# Fitting a minibinder to an OsmC-like protein

A phenylalanine, set among leucines and arginines, marked a largely helical site on an OsmC-like protein from Actinomycetota. Against this site lay an 84-residue minibinder.

Target sequence: MYQVRARSIGGGRAEVAAGTETIAFDASWASEPSGLPGPAELLASAFAACLLKNLERSGQLLPFRYDHAEVDVAARRQDAPPKFVEITWELRLVTDEPQHRVELLDRNLRQFGTVYNTLSAACTIEGRILTTPTSATS

Starting binder: GKKLSPKEAEKMLEETAKRYIAEKKAKGEEPSIRSFLRFPFDSLSDNPHFQDKFYQFLIKHQEKGGKFKSVNDVVSKFAEFVNQ

The two are predicted to dock like this:
Amino acid sequence: MYQVRARSIGGGRAEVAAGTETIAFDASWASEPSGLPGPAELLASAFAACLLKNLERSGQLLPFRYDHAEVDVAARRQDAPPKFVEITWELRLVTDEPQHRVELLDRNLRQFGTVYNTLSAACTIEGRILTTPTSATS
Amino acid sequence: GKKLSPKEAEKMLEETAKRYIAEKKAKGEEPSIRSFLRFPFDSLSDNPHFQDKFYQFLIKHQEKGGKFKSVNDVVSKFAEFVNQ
Repeated sequence: MYQVRARSIGGGRAEVAAGTETIAFDASWASEPSGLPGPAELLASAFAACLLKNLERSGQLLPFRYDHAEVDVAARRQDAPPKFVEITWELRLVTDEPQHRVELLDRNLRQFGTVYNTLSAACTIEGRILTTPTSATS
Repeated sequence: GKKLSPKEAEKMLEETAKRYIAEKKAKGEEPSIRSFLRFPFDSLSDNPHFQDKFYQFLIKHQEKGGKFKSVNDVVSKFAEFVNQ
């Protein structure tokens, strides 16, 4: 059901049409950084999107109230065979939800995410949710 | 934790809905669907198997574009879900 189209556009650059948008990415094998995301950053971005999209769903269904969310994702690879072996994540929420509901959210993000479950079959995934009360932000 | 049979899950939500209604009456508060959806997750925090099943139900119901008409509607549709 999900489909994308990617194409080279010259100079080691490429683009992919996904939904209504075009994403530029690095398809080169150059020694110098291009400034564009490569496959590793696109993978980490898909994982971050998984977390934020499922957070939004939990916001509707648990429900779970939050004013702001940011997530950092890191992916570590090995050389032989070339693959990712670890993904780490940190989700930072501005929320007044009590700790037991943050723990509920954490379980739901780990269990009911399509990208999460797919990647967990191939590599170790570790992460955490950190919270800040809404009164501590301006 | 133990896995829940369909009958156990159905009964557990029925009893949880009764407690929710009783608590609202005791506090002089009006029941609402949104506050009820929160209640099983708060009141059954020691039963992650039930919470996971209930969340799975909510996902499936939302994917169909469904809404709930009442607390009893949540209970009846959950019963349909677990008995599939």

The binder's third helix covered that phenylalanine, F112, and the target's L61, while its second helix reached the target's E97, H100 and R101. All structures and binding outcomes here were computed, not measured. Each mutant was made from, and compared with, the best design so far, called the baseline.

## 1. D42F

Binder D42, in helix 2, formed a hydrogen bond with target H100 and a salt bridge with R101. When phenylalanine took its place, predicted affinity fell sharply. The ring only grazed H100, suggesting that hydrophobic bulk could not replace the carboxylate's polar interactions.

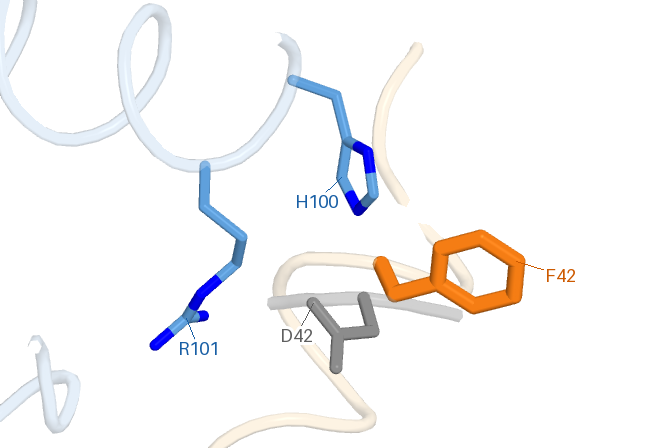
D42F beside target H100 and R101, with the old side chain gray, the new one orange and target residues blue. Only one of the repeated predictions is pictured each time, with dashes for its possible hydrogen bonds; the description keeps to bonds found in a majority of the models.

## 2. Y55H

Binder Y55, in helix 3, lay against target S58, L61, L62, N108 and F112 and hydrogen-bonded to S58. The histidine mutant gave about the same predicted affinity and was not kept. H55 lost S58 but held the other contacts and hydrogen-bonded to N108, while binder I59 reached target L61. These gains may have compensated for the smaller ring.

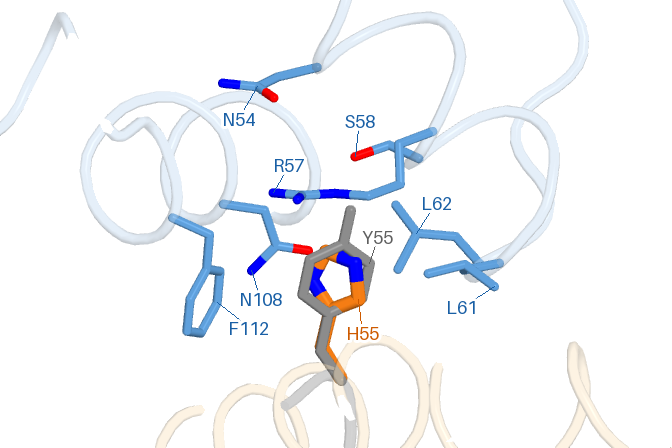
Y55H among target S58, L61, L62, N108 and F112.

## 3. R34P, D42S and D52A

Binder R34 sat near the like-charged target R65, and D42 held target H100 and R101. Binder D52 paired with target R107, hydrogen-bonded to Q111 and touched F112. Carrying these substitutions, the binder was predicted to bind far worse and could not be placed reliably. Lost salt bridges and a proline in helix 2 were both plausible causes.

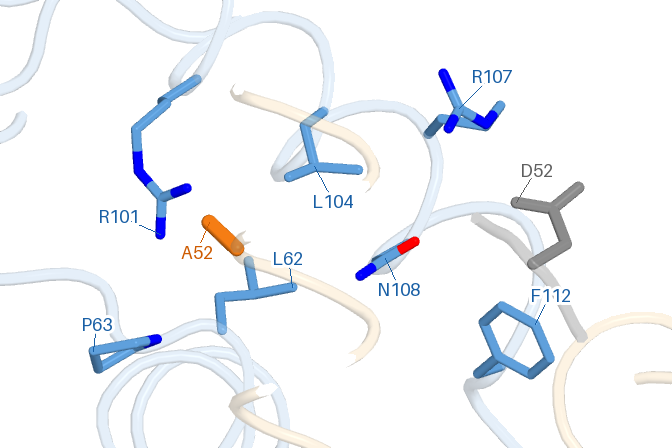
D52A, laid onto the baseline pose, with target residues including R107, N108 and F112.

## 4. Q62E

Binder Q62, in helix 3, hydrogen-bonded to target Q60 and rested on L61. When glutamate went in, predicted affinity held, and the baseline stayed. E62 only brushed those residues, but binder Y55 gained a hydrogen bond to target R57, perhaps offsetting the loss.

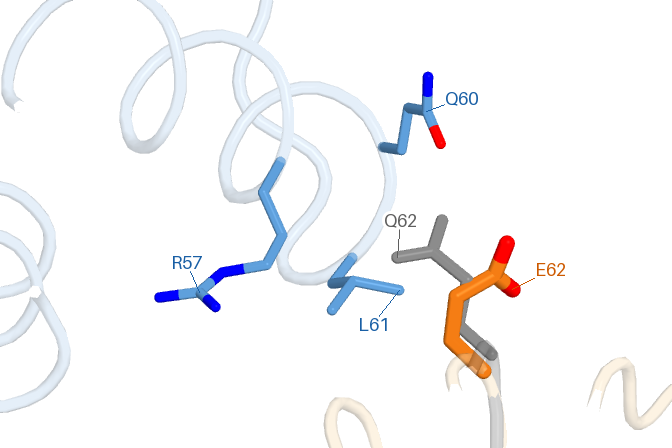
Q62E beside target R57, Q60 and L61.

## 5. F41W

Binder F41, in helix 2, nestled against target L62 and L104. The tryptophan mutant showed a loss of predicted affinity. W41 kept both leucines and hydrogen-bonded to the L62 backbone, but binder D42 lost its salt bridge to target R101. The larger ring may have displaced its neighbor.

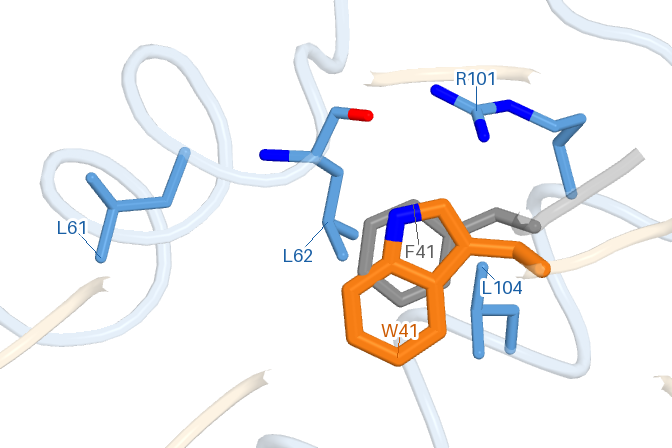
F41W with target L61, L62, R101 and L104.

## 6. R38W

Binder R38, in helix 2, formed a salt bridge with target E97 and lay along P63 and the like-charged R101. Carrying tryptophan there, the binder was expected to bind far worse. No dependable pose emerged, possibly because the rigid, neutral indole could neither pair with E97 nor fit where the flexible arginine had.

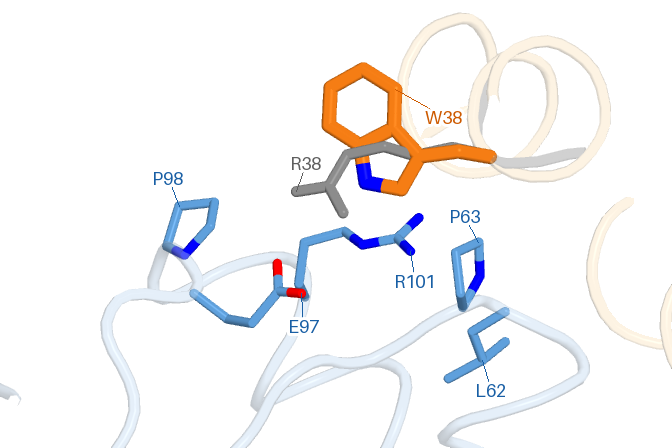
R38W near target P63, E97 and R101.

## 7. E30K

Binder E30 sat in a loop without lasting target contact. When lysine replaced it, predicted affinity rose, and this mutant became the baseline. K30 made no lasting contact either, so the contacts did not explain the gain.

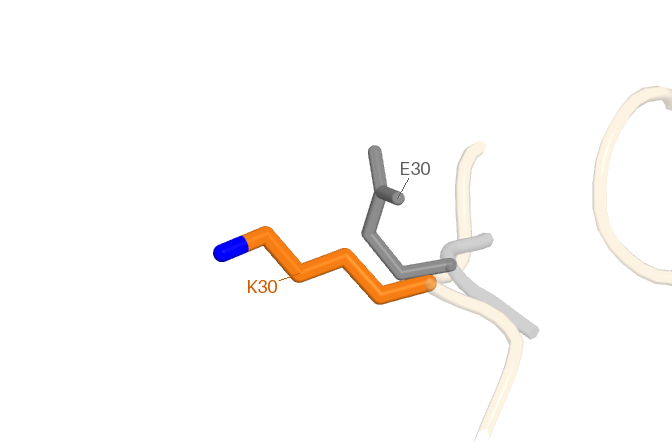
E30K, with no target residue close enough to draw.

## 8. E10Q, S45E and I59M

Binder E10, in helix 1, had no regular target partner, loop residue S45 grazed target H100, and I59, in helix 3, touched target R57 and F112. The mutant roughly matched the baseline in predicted affinity and was not kept. E45 lay against H100 and hydrogen-bonded to it, and M59 added target L61. Extra contacts thus did not guarantee a better prediction.

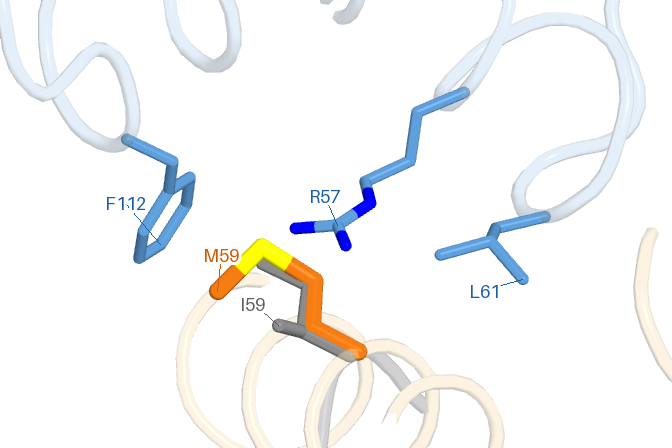
I59M beside target R57, L61 and F112.

## 9. L37S, D42A and Y55F

Binder L37, in helix 2, skimmed target L62 and P63, D42 held target H100 and R101, and Y55 hydrogen-bonded to target S58 amid its packing contacts. With these substitutions, the binder was predicted to bind far worse, and its placement became uncertain. Removing the carboxylate and the tyrosine hydroxyl probably cost polar interactions, though the individual effects could not be separated.

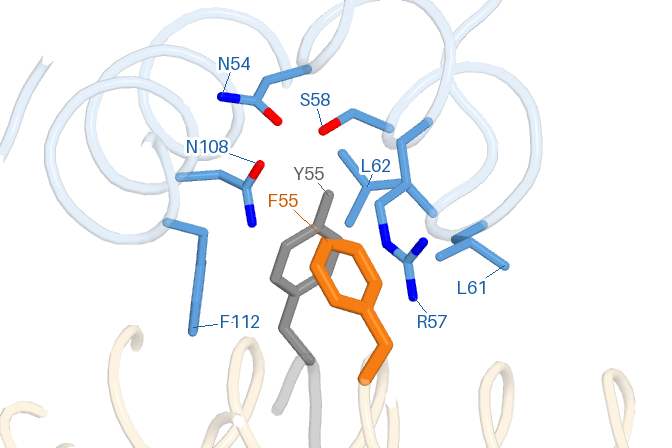
Y55F among target S58, L61, L62, N108 and F112.

## 10. L44H, S45E and I59M

Binder loop residue L44 had no stable target contact, S45 grazed target H100, and I59 touched target R57 and F112. When these substitutions went in, predicted affinity rose, and all three joined E30K in the baseline.

E45 again rested on H100 and hydrogen-bonded to it, M59 kept isoleucine's partners, and H44 found none. This design differed from mutant 8 only in carrying L44H and lacking E10Q. Neither position steadily touched the target, so their influence was presumably indirect.

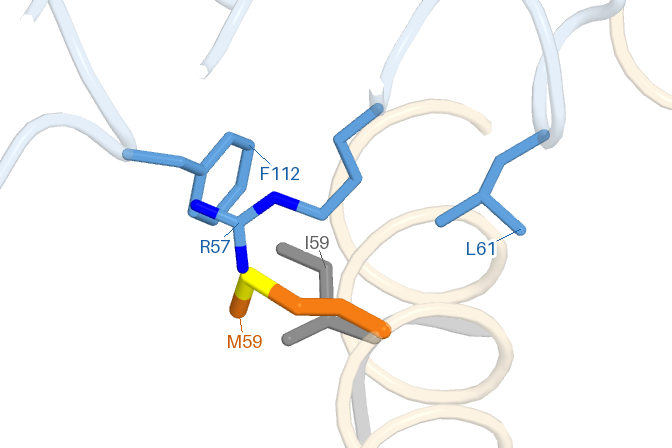
I59M with target R57, L61 and F112.

## 11. R38N, L58V and Q62F

Binder R38 engaged target E97, P63 and R101, while in helix 3, L58 leaned on target L61 and Q62 hydrogen-bonded to target Q60. The mutant showed a large loss of predicted affinity. It adopted a different pose, with N38 hydrogen-bonded to target N117 and the Q111 backbone, V58 on target F112, and F62 on target R107. These contacts apparently made a poor replacement for the original arrangement.

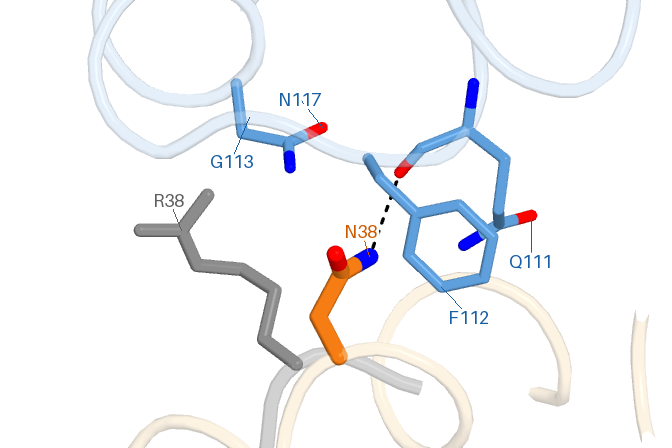
R38N near target Q111, F112 and N117, with the baseline binder laid onto the mutant's pose.

## 12. E45Y, D52H and Y55T

Binder E45 hydrogen-bonded to target H100, D52 paired with target R107, and Y55 spanned target S58, L61, L62, N108 and F112. Carrying these substitutions, the binder was expected to bind worse than the baseline.

Y45 touched H100 without a hydrogen bond, and H52 traded the salt bridge for contact with target F112 and a hydrogen bond to Q111. T55 hydrogen-bonded to N108 and touched F112, but missed S58 and both leucines. The losses seemingly outweighed these contacts and further ones gained by binder R34, M59 and Q62.

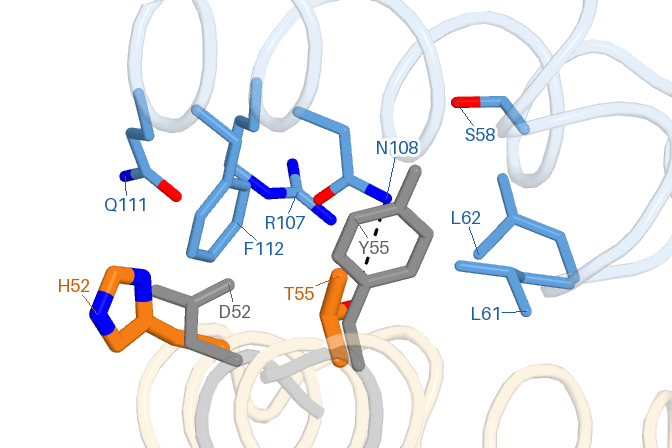
Y55T and D52H with target S58, L61, L62, R107, N108, Q111 and F112.

## 13. L58F, M59V and E63D

Along helix 3, binder L58 touched target L61, M59 lay on target R57 and F112, and E63 brushed R57. When all three were replaced, predicted affinity dropped steeply, and no reliable pose remained. Phenylalanine may have crowded the interface, while valine and aspartate, both poor helix formers, may have weakened the helix.

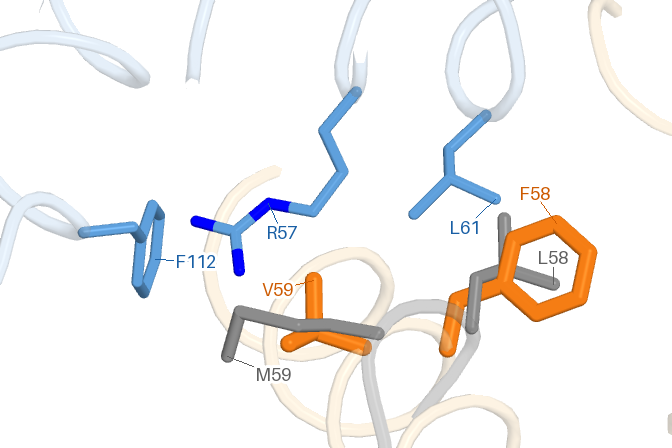
M59V and L58F beside target R57, L61 and F112.

## 14. R38K, F41L and Q62H

Binder R38 engaged target E97, P63 and R101, F41 covered target L62 and L104, and Q62 hydrogen-bonded to target Q60. The mutant gave a large predicted affinity loss.

K38 and L41 kept their predecessors' partners, and H62 exchanged Q60 for target L61. Elsewhere, binder Y55 lost its packing against target S58, and binder L58 came off L61. Even chemically similar side chains may have shifted the fit, although these contacts only partly explained so large a drop.

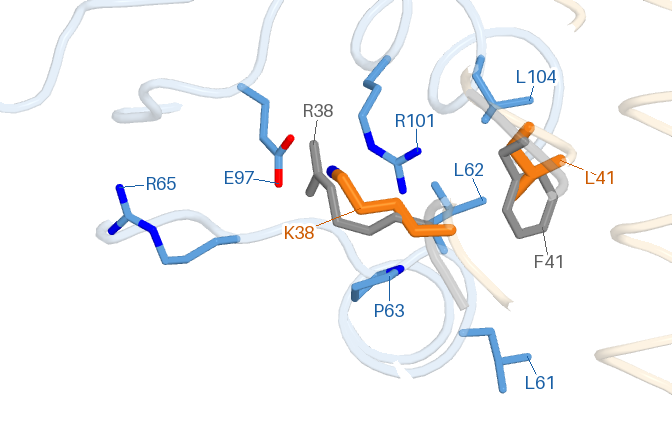
R38K and F41L near target L62, P63, E97, R101 and L104.

## 15. R38V, D42Y and Q62R

Binder R38 and D42 formed salt bridges with target E97 and R101, respectively, and Q62 hydrogen-bonded to target Q60. Bearing these substitutions, the binder was predicted to bind far worse and had no trustworthy placement. Neither valine nor tyrosine could supply those charge pairs, which was a likely cause.

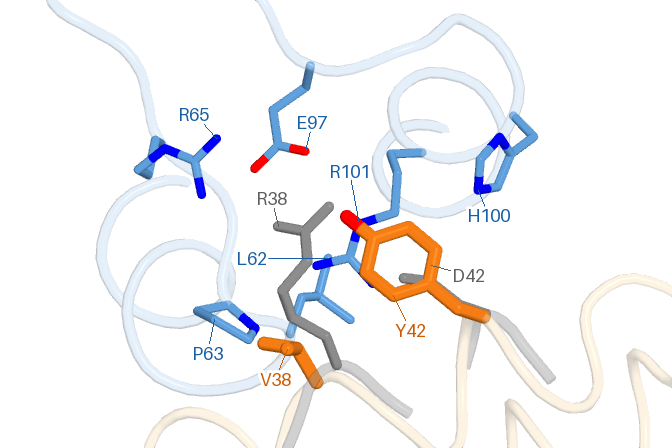
R38V and D42Y, laid onto the baseline pose, near target P63, E97, H100 and R101.

## 16. P40V, N47S and S76E

Binder P40 in helix 2, N47 in a loop and S76 in helix 4 all lacked persistent target contacts. When these substitutions went in, predicted affinity rose, and the mutant became the baseline.

None of the new residues steadily engaged the target, but binder R34 settled onto target P63 and binder Q51 left target L104. Replacing a proline may have made helix 2 more regular, though P40V was never tested alone.

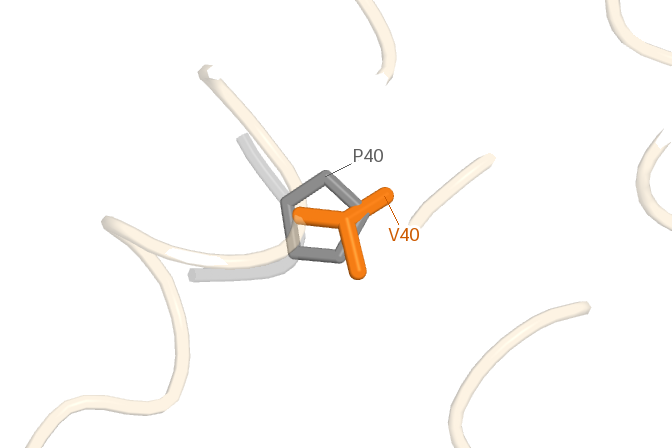
P40V, with no target residue near enough to draw.

## 17. F41A, D42E and D52E

Binder F41 covered target L62 and L104, D42 held target H100 and R101, and D52 engaged target R107, Q111 and F112. The mutant showed a large loss of predicted affinity.

A41 scarcely reached the leucines. E42 rested on R101 and E52 on Q111 and F112, but neither formed a salt bridge. Among other shifts, binder Q51 lost its hydrogen bond to R107. The missing ring and the longer acids could each have contributed.

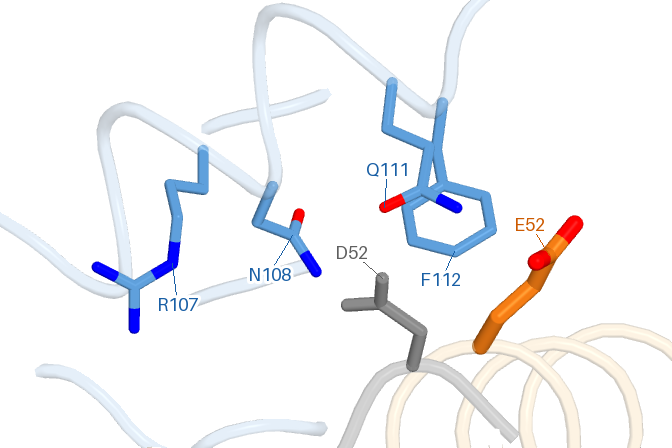
D52E beside target R107, N108, Q111 and F112.

## What the target wants from a binder

The best design was mutant 16, which carried E30K, P40V, L44H, S45E, N47S, I59M and S76E. It was predicted to bind far better than the starting binder, with a confidently modelled interface.

Final binder: GKKLSPKEAEKMLEETAKRYIAEKKAKGEKPSIRSFLRFVFDSHEDSPHFQDKFYQFLMKHQEKGGKFKSVNDVVEKFAEFVNQ

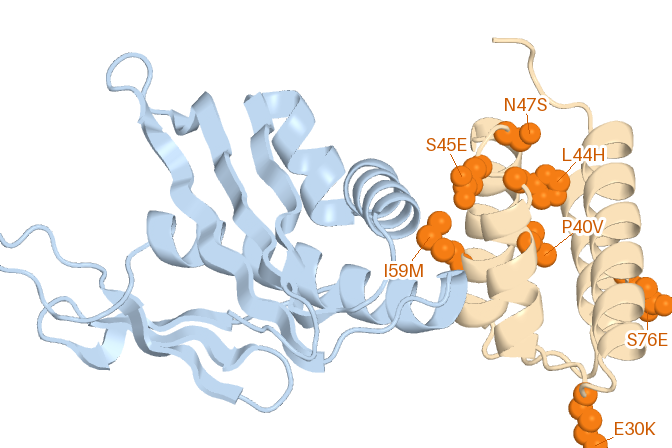
The final complex, with the target pale blue, the binder pale orange and side chains that differ from the start as orange spheres.

On binder helix 2, the predictions favored arginine at 38 for target E97, phenylalanine at 41 for target L62 and L104, and aspartate at 42 for target H100 and R101. The evidence was clearest here, since a bulkier aromatic at any one of these positions lowered predicted affinity.

On helix 3, they favored aspartate at 52 facing target R107, and a ring with a polar group at 55, where histidine did about as well as tyrosine. Aliphatic side chains at 58 and 59 covered target L61 and F112, and position 62 accepted glutamine or glutamate. The preferences at 52, 58 and 59, like that for a loop glutamate at 45 beside target H100, rested on combined substitutions and were less certain.

The predictions argued against removing the salt bridges, dropping the rings at 41 and 55, or assuming that similar side chains were interchangeable. They favored keeping this charged and aromatic core intact and varying the positions around it, where most of the retained substitutions lay.